Q: The target's only tryptophan sits on a strand in the site under study. What are the two proteins?

A: The target is an archaeal DUF1922 domain-containing protein, and the binder is a nanobody, numbered sequentially along its chain. Both the structures and the verdicts on whether binding rises, falls or holds come from computation, not measurement.

Q: Here are the sequences.

Target: MTEKERFWIIKCPRCHTHQIADSRNKSKTCSQCSRRFEILDLPILASAKDAREARAIVAELKMPRTTLSEPKVI

Starting nanobody: QVQLQESGGGLVQAGGSLRLSCTVSGRTFSYYITGWFRQAAGKGREFVAAMSGSGDTTYHTDSVKGRFTISKDSAKNTMYLQMNSLKPEDTAVYYCAHGVVPIPRTGEFTSDNWGQGTQVTVSS

Modelled complex:
Amino acid sequence: MTEKERFWIIKCPRCHTHQIADSRNKSKTCSQCSRRFEILDLPILASAKDAREARAIVAELKMPRTTLSEPKVI
Amino acid sequence: QVQLQESGGGLVQAGGSLRLSCTVSGRTFSYYITGWFRQAAGKGREFVAAMSGSGDTTYHTDSVKGRFTISKDSAKNTMYLQMNSLKPEDTAVYYCAHGVVPIPRTGEFTSDNWGQGTQVTVSS
Repeated sequence: MTEKERFWIIKCPRCHTHQIADSRNKSKTCSQCSRRFEILDLPILASAKDAREARAIVAELKMPRTTLSEPKVI
Repeated sequence: QVQLQESGGGLVQAGGSLRLSCTVSGRTFSYYITGWFRQAAGKGREFVAAMSGSGDTTYHTDSVKGRFTISKDSAKNTMYLQMNSLKPEDTAVYYCAHGVVPIPRTGEFTSDNWGQGTQVTVSS
């Protein structure tokens, strides 16, 4: 049996904002739009051991995927 | 743009072993789940194994559990799939995938980022 990490990064099913959920819970209330939802039904975009890592992941995910592959050259 | 480079495929006799490698660039490797899917001729792509970015959580489909071991070298942004006790039914194109997305209730895994694939052929 594989252990799960403490925090899961998901998107609110209503407003699509990134949320950090405690993986031990069954539900979460969206911090943006207040929708309550079941976290086990949602795709887990990433996971983290602690809250600092979870926040760093959300920051990276907010960048468009097609623009992350090439740094800007001045 | 995430870039994936796969290697290690080939032809092997049943009971043999292969080790697949996948190098990931363009994102912070340790943040995301990276893993392997496979597709046999004429069939759909199926999940094989994945590992969380931290390395603390691993996932294996039932048919490979105990035979395949997933591991990583975060300093090299590289993930490995050690395939032991290979069977003819393991024959497929194996794809490295980054940003693998599980759905806990269904046990499904998906990804939008795939490598080009490496052929694994297991002869009887």

A: The starting design has no reliably modelled pose. Each round mutates the best design so far, called the reference, and is compared with it.

Q: Can you tell me whether Y to H at position 32 damages the interface?

A: No, binding is predicted to hold. H32, in the binder's CDR1, only grazes the target's L45, and the starting tyrosine has no dependable contacts to compare. The reference stays.

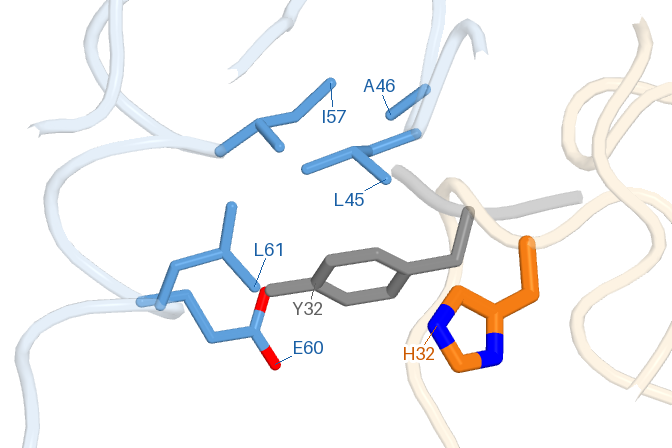
Y to H at position 32 near target L45, I57 and L61, with the old side chain gray, the new one orange and target residues blue. Here and below, any dashes link polar atoms that lie close in one sampled model; a bond that most other predictions lack is treated as absent in the text.

Q: R to E at position 27 with D to S at position 56: good idea or bad?

A: Neither, as predicted binding holds steady. E27 in CDR1 brushes the target's R65, T66 and T67, while S56 in CDR2 skims its E3, E5 and K49. Neither makes a firm contact, and neither is kept.

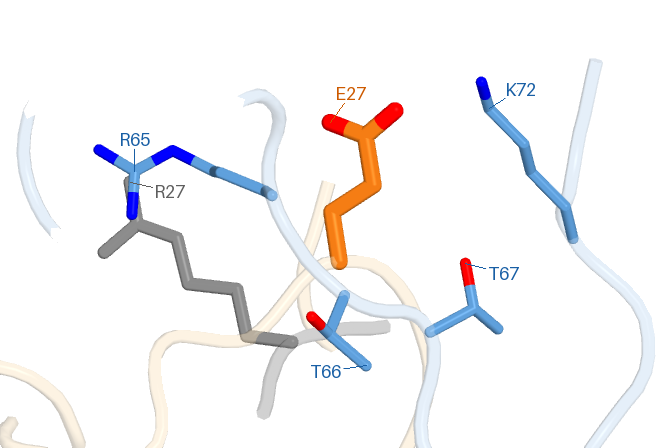
R to E at position 27 near target R65, T66 and T67, with the old binder laid onto the new pose.

Q: Could R to Q at position 27 boost affinity?

A: No, it is expected to stay level. Neutral glutamine lies only loosely against the target's R65 and T66. Charge here seems to matter little at this stage, and R27 stays.

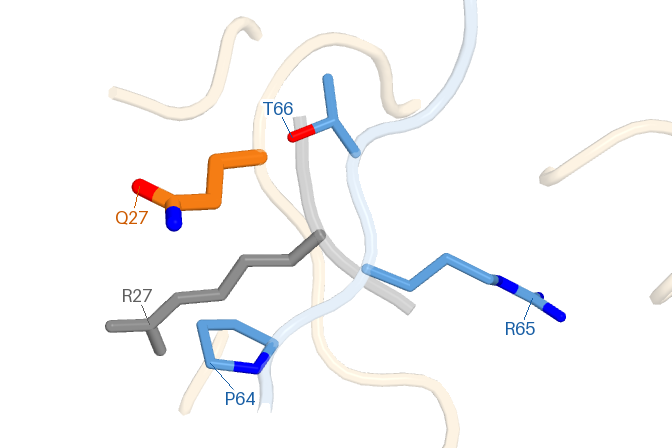
R to Q at position 27 near target R65 and T66, with the old binder laid onto the new pose.

Q: Does I to L at position 33 hurt binding?

A: No, it is predicted to help, and this becomes the reference. L33 in CDR1 has no lasting contact with the target, so contacts don't explain the gain. Moving the side chain's branch away from the backbone may help the binder's loops settle.

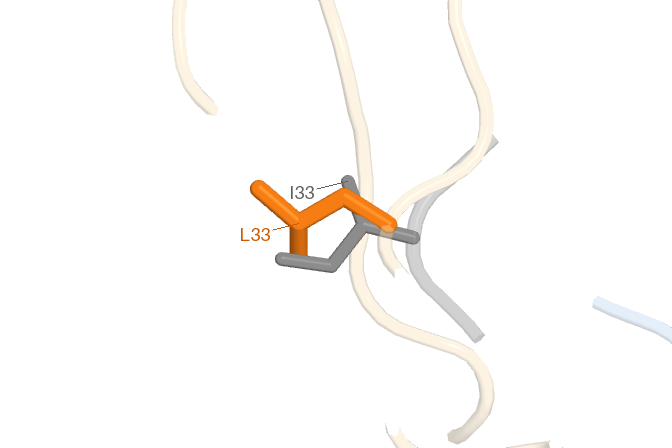
I to L at position 33, with no target residue close enough to draw.

Q: Tell me whether P to R at position 104 affects binding.

A: It seems to: predicted binding weakens sharply. P104 in CDR3 rests against the target's W8, L40 and I44, and with arginine no reliable pose emerges. A charged group probably suits this hydrophobic patch poorly. Proline stays.

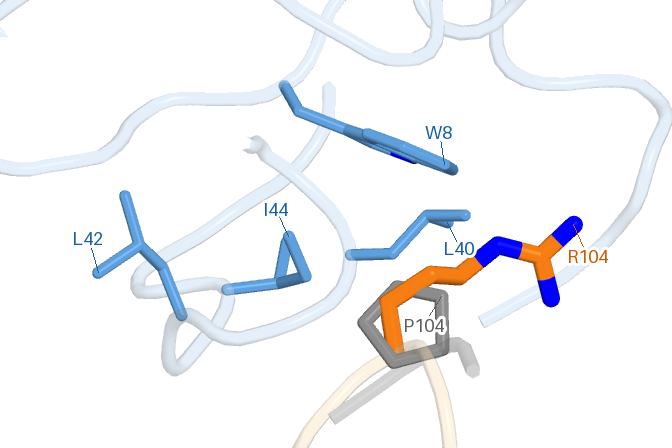
P to R at position 104 beside target W8, L40 and I44.

Q: Would S to E at position 52 damage the interface?

A: No, binding likely holds in the model. Neither side chain at this CDR2 position keeps in touch with the target. The binder's Y32 loses its packing on target L61, at no evident cost. The reference is unchanged.

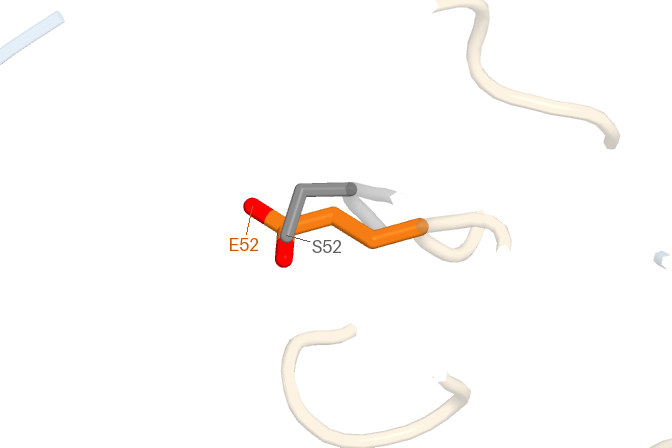
S to E at position 52, with no target residue close enough to draw.

Q: P to G at position 104: good idea or bad?

A: Bad, since predicted binding drops and the pose becomes uncertain. Glycine has no side chain to lay against the target's W8, L40 and I44, and it may also loosen the loop. It is not kept.

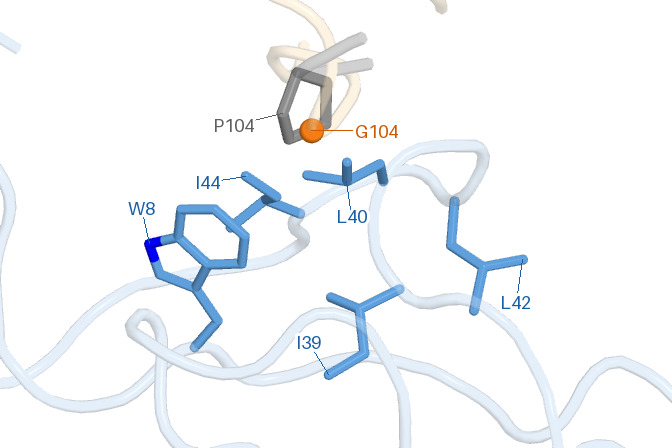
P to G at position 104 beside target W8, L40 and I44.

Q: Could P to L at position 102 boost affinity?

A: Yes, a gain is predicted, and this is the new reference. Both residues make a backbone hydrogen bond from CDR3 to the target's I44, but the pose shifts. The binder's F29 now packs on target R65, D56 packs on K49, and T57 hydrogen-bonds to E5. In exchange, binder V101 leaves target I44 and L45, and I103 leaves D41. Freed from proline's ring, the loop may let the binder sit more favorably.

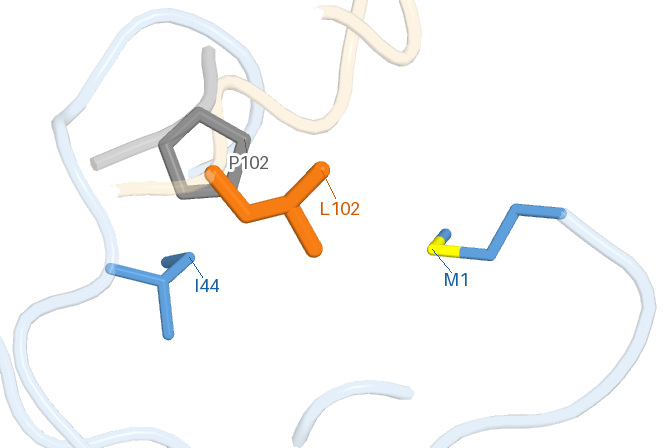
P to L at position 102 near target M1 and I44.

Q: Does R to D at position 105 hurt binding?

A: Yes, by prediction it does. R105 in CDR3 forms a salt bridge with the target's D41, packs on L40 and D41, and shares a backbone hydrogen bond with L40. Aspartate leaves no trustworthy pose, plausibly because it turns attraction to D41 into repulsion. Arginine stays.

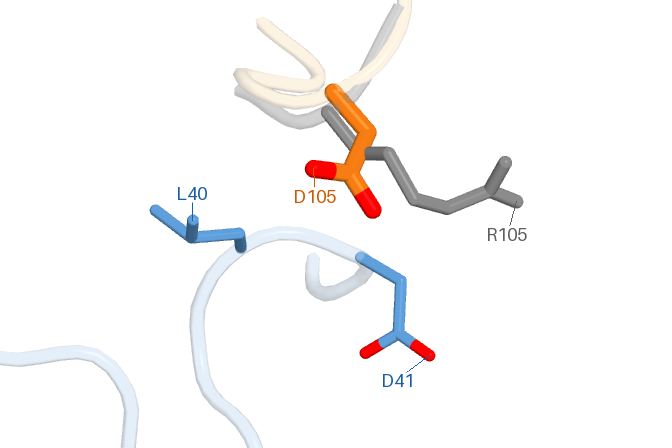
R to D at position 105 beside target L40 and D41.

Q: Tell me whether S to M at position 111 affects binding.

A: It seems to: modelled binding weakens, and the pose is no longer well defined. S111 in CDR3 has no persistent target contact, so the interface offers no explanation. The larger side chain might disturb the loop's shape. Serine stays.

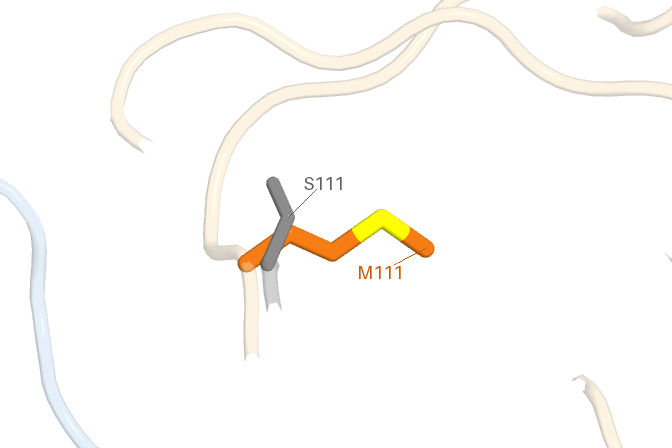
S to M at position 111, with no target residue close enough to draw.

Q: Can you tell me whether T to E at position 57 damages the interface?

A: Yes, binding is expected to suffer. T57 in CDR2 lies against the target's E3 and E5 and hydrogen-bonds to E5. Glutamate instead puts a negative charge next to E5, which probably repels it. The binder's I103 also loses its packing on target P43. Threonine stays.

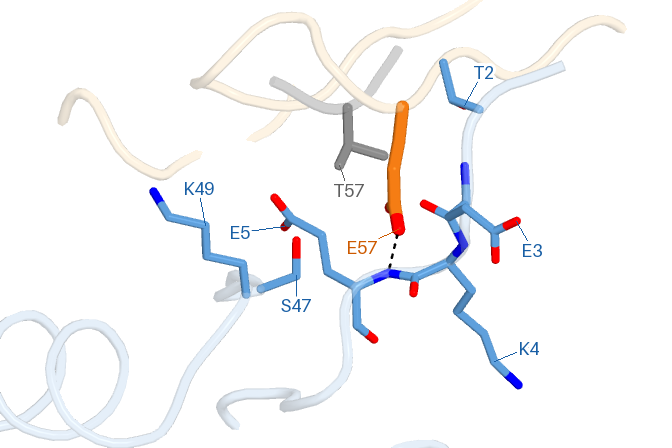
T to E at position 57 near target E3, E5 and K49.

Q: P to A at position 104: good idea or bad?

A: Bad, with a predicted drop in binding. Alanine still touches the target's W8 and L40 but no longer I44, suggesting it covers too little of the patch. The pose shifts: binder Y32 and I103 pick up target L45 and D41, while F29 and D56 lose R65 and K49. The reference stands.

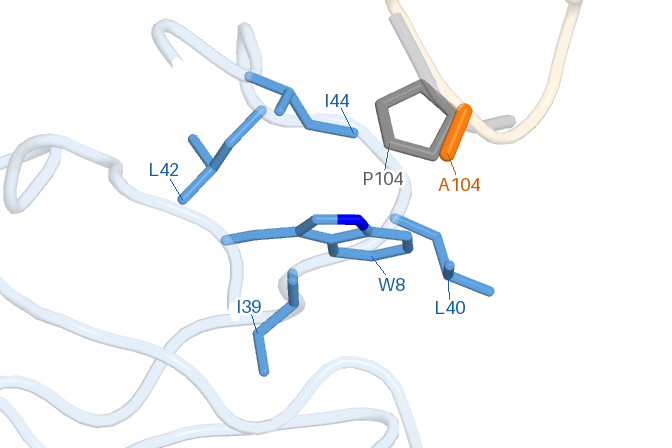
P to A at position 104 beside target W8, L40 and I44.

Q: Could S to T at position 52 boost affinity?

A: Yes, the prediction improves, and the mutation is carried forward. In the current pose serine only brushes the target's E5 and S47, whereas threonine packs on E5. Its extra methyl group may close a small gap. The binder's V101 also regains target I44 and L45.

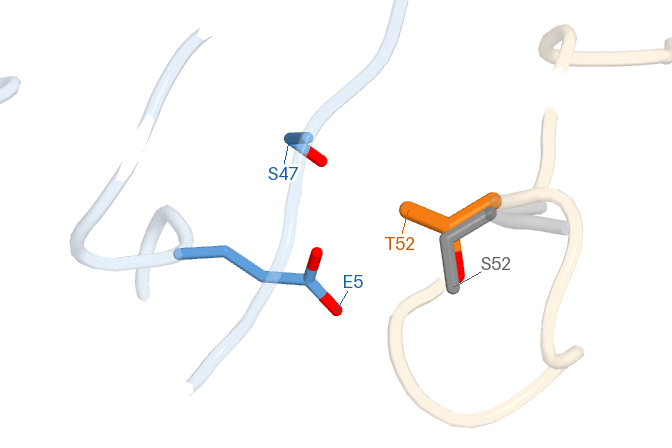
S to T at position 52 near target E5 and S47.

Q: Does R to H at position 105 hurt binding?

A: Yes, computed binding falls. Histidine keeps the packing and backbone hydrogen bond with the target's L40 but loses D41, salt bridge included. Binder V101 also slips off target I44 and L45. Histidine is shorter and mostly neutral, so this result, like aspartate's, suggests a need for a long, positive side chain. R105 stays.

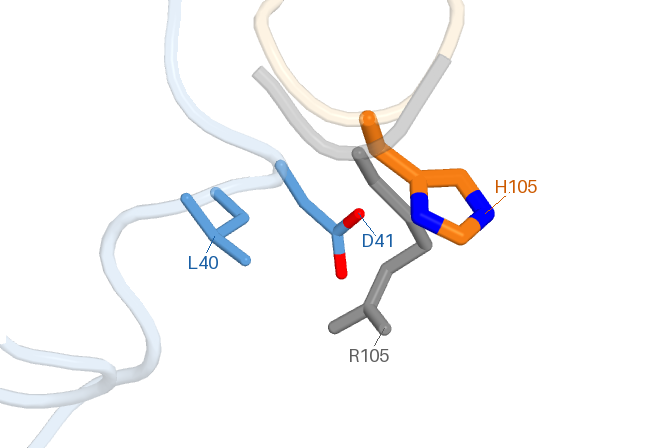
R to H at position 105 beside target L40 and D41.

Q: Tell me whether Y to E at position 31 affects binding.

A: It seems to: the predicted loss is large. Y31 in CDR1 lies on I57 and E60 of a target helix, and glutamate gives no dependable pose. Removing nonpolar surface and bringing a negative charge toward E60 could both contribute. It is not kept.

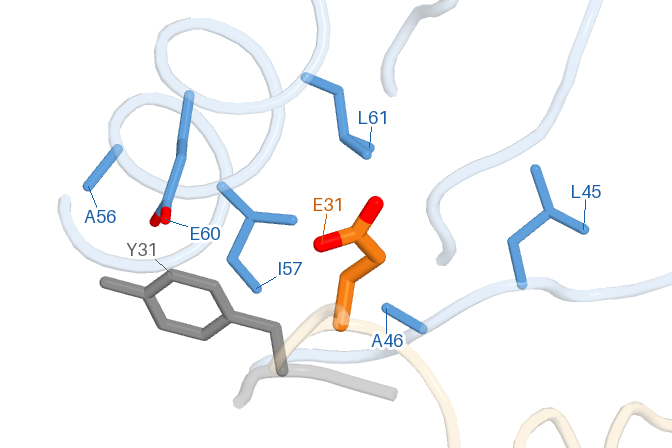
Y to E at position 31 near target I57, E60 and L61, with the variant laid onto the earlier design's pose.

Q: Would Y to I at position 31, together with P to W at position 104, damage the interface?

A: No, the pair is predicted to benefit binding, and both join the reference. I31 packs on the target's E60 and L61, where tyrosine covers I57 and E60. W104 keeps proline's contacts with target W8 and I44, adds K4, and trades packing on L40 for a backbone hydrogen bond to it.

Elsewhere, binder R27 gains a salt bridge with target E60 and Y32 packs on L45, while F29 leaves E60 and T52 leaves E5. Both new side chains plausibly suit nonpolar surfaces, but neither is tested alone, so the credit can't be divided.

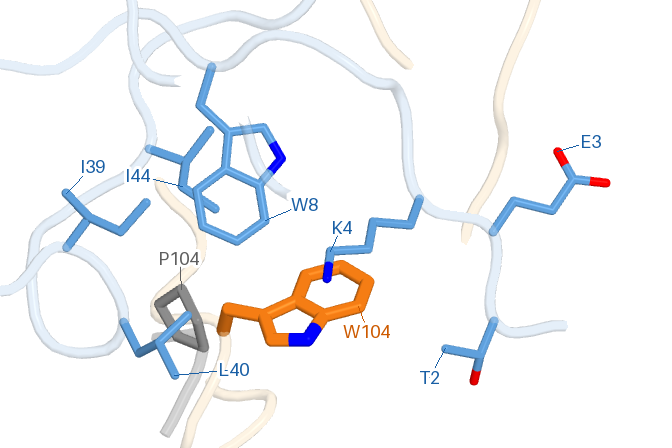
P to W at position 104 among target K4, W8, L40 and I44.

Q: I to R at position 103: good idea or bad?

A: Neither, as predicted binding barely moves. I103 in CDR3 spans the target's D41, L42 and P43. Arginine packs only on P43 and makes no salt bridge with D41. The contacts don't show why this costs so little. Isoleucine stays.

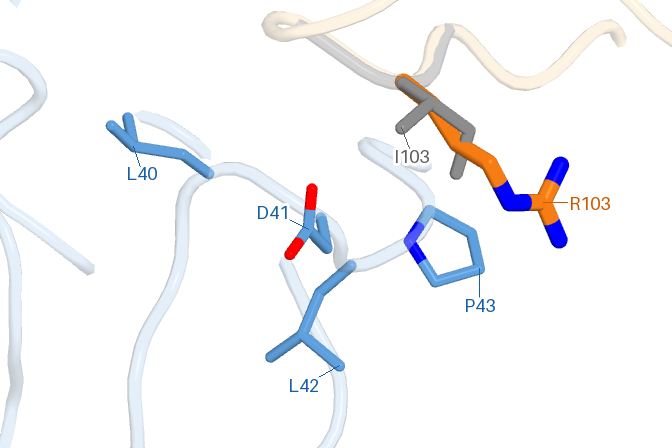
I to R at position 103 near target D41, L42 and P43.

Q: Which design comes out best overall?

A: The one carrying I31, L33, T52, L102 and W104. It is predicted to bind far better than the start, and its interface is modelled with confidence.

Final nanobody: QVQLQESGGGLVQAGGSLRLSCTVSGRTFSIYLTGWFRQAAGKGREFVAAMTGSGDTTYHTDSVKGRFTISKDSAKNTMYLQMNSLKPEDTAVYYCAHGVVLIWRTGEFTSDNWGQGTQVTVSS

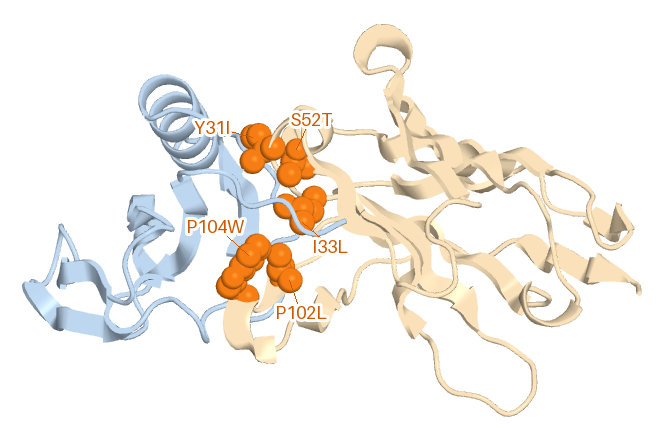
The whole final complex, with the target pale blue, the binder pale orange and side chains that differ from the start as orange spheres.

Q: What does this target want from a binder?

A: The predictions favor a CDR3 lying along target residues 40 to 45, with backbone hydrogen bonds from binder L102 to I44 and from W104 to L40. Binder V101 and I103 add nonpolar packing, though 103 tolerates arginine. Position 104 appears to want a nonpolar ring against target W8 and I44, and 105 an arginine, which ends up pairing with target E38 and D41.

In CDR1, they favor nonpolar bulk at 31 and 32 against target L45, E60 and L61, with R27 pairing with E60. In CDR2, small polar threonines suit 52 and 57 near target E5, and Y59 hydrogen-bonds to the backbone of target E3. Leucine at 33 is favored without any steady contact.

The predictions argue against acidic residues at binder positions 31, 57 and 105, all of which face target acids. They also disfavor histidine at 105, methionine at 111, and arginine, glycine or alanine at 104.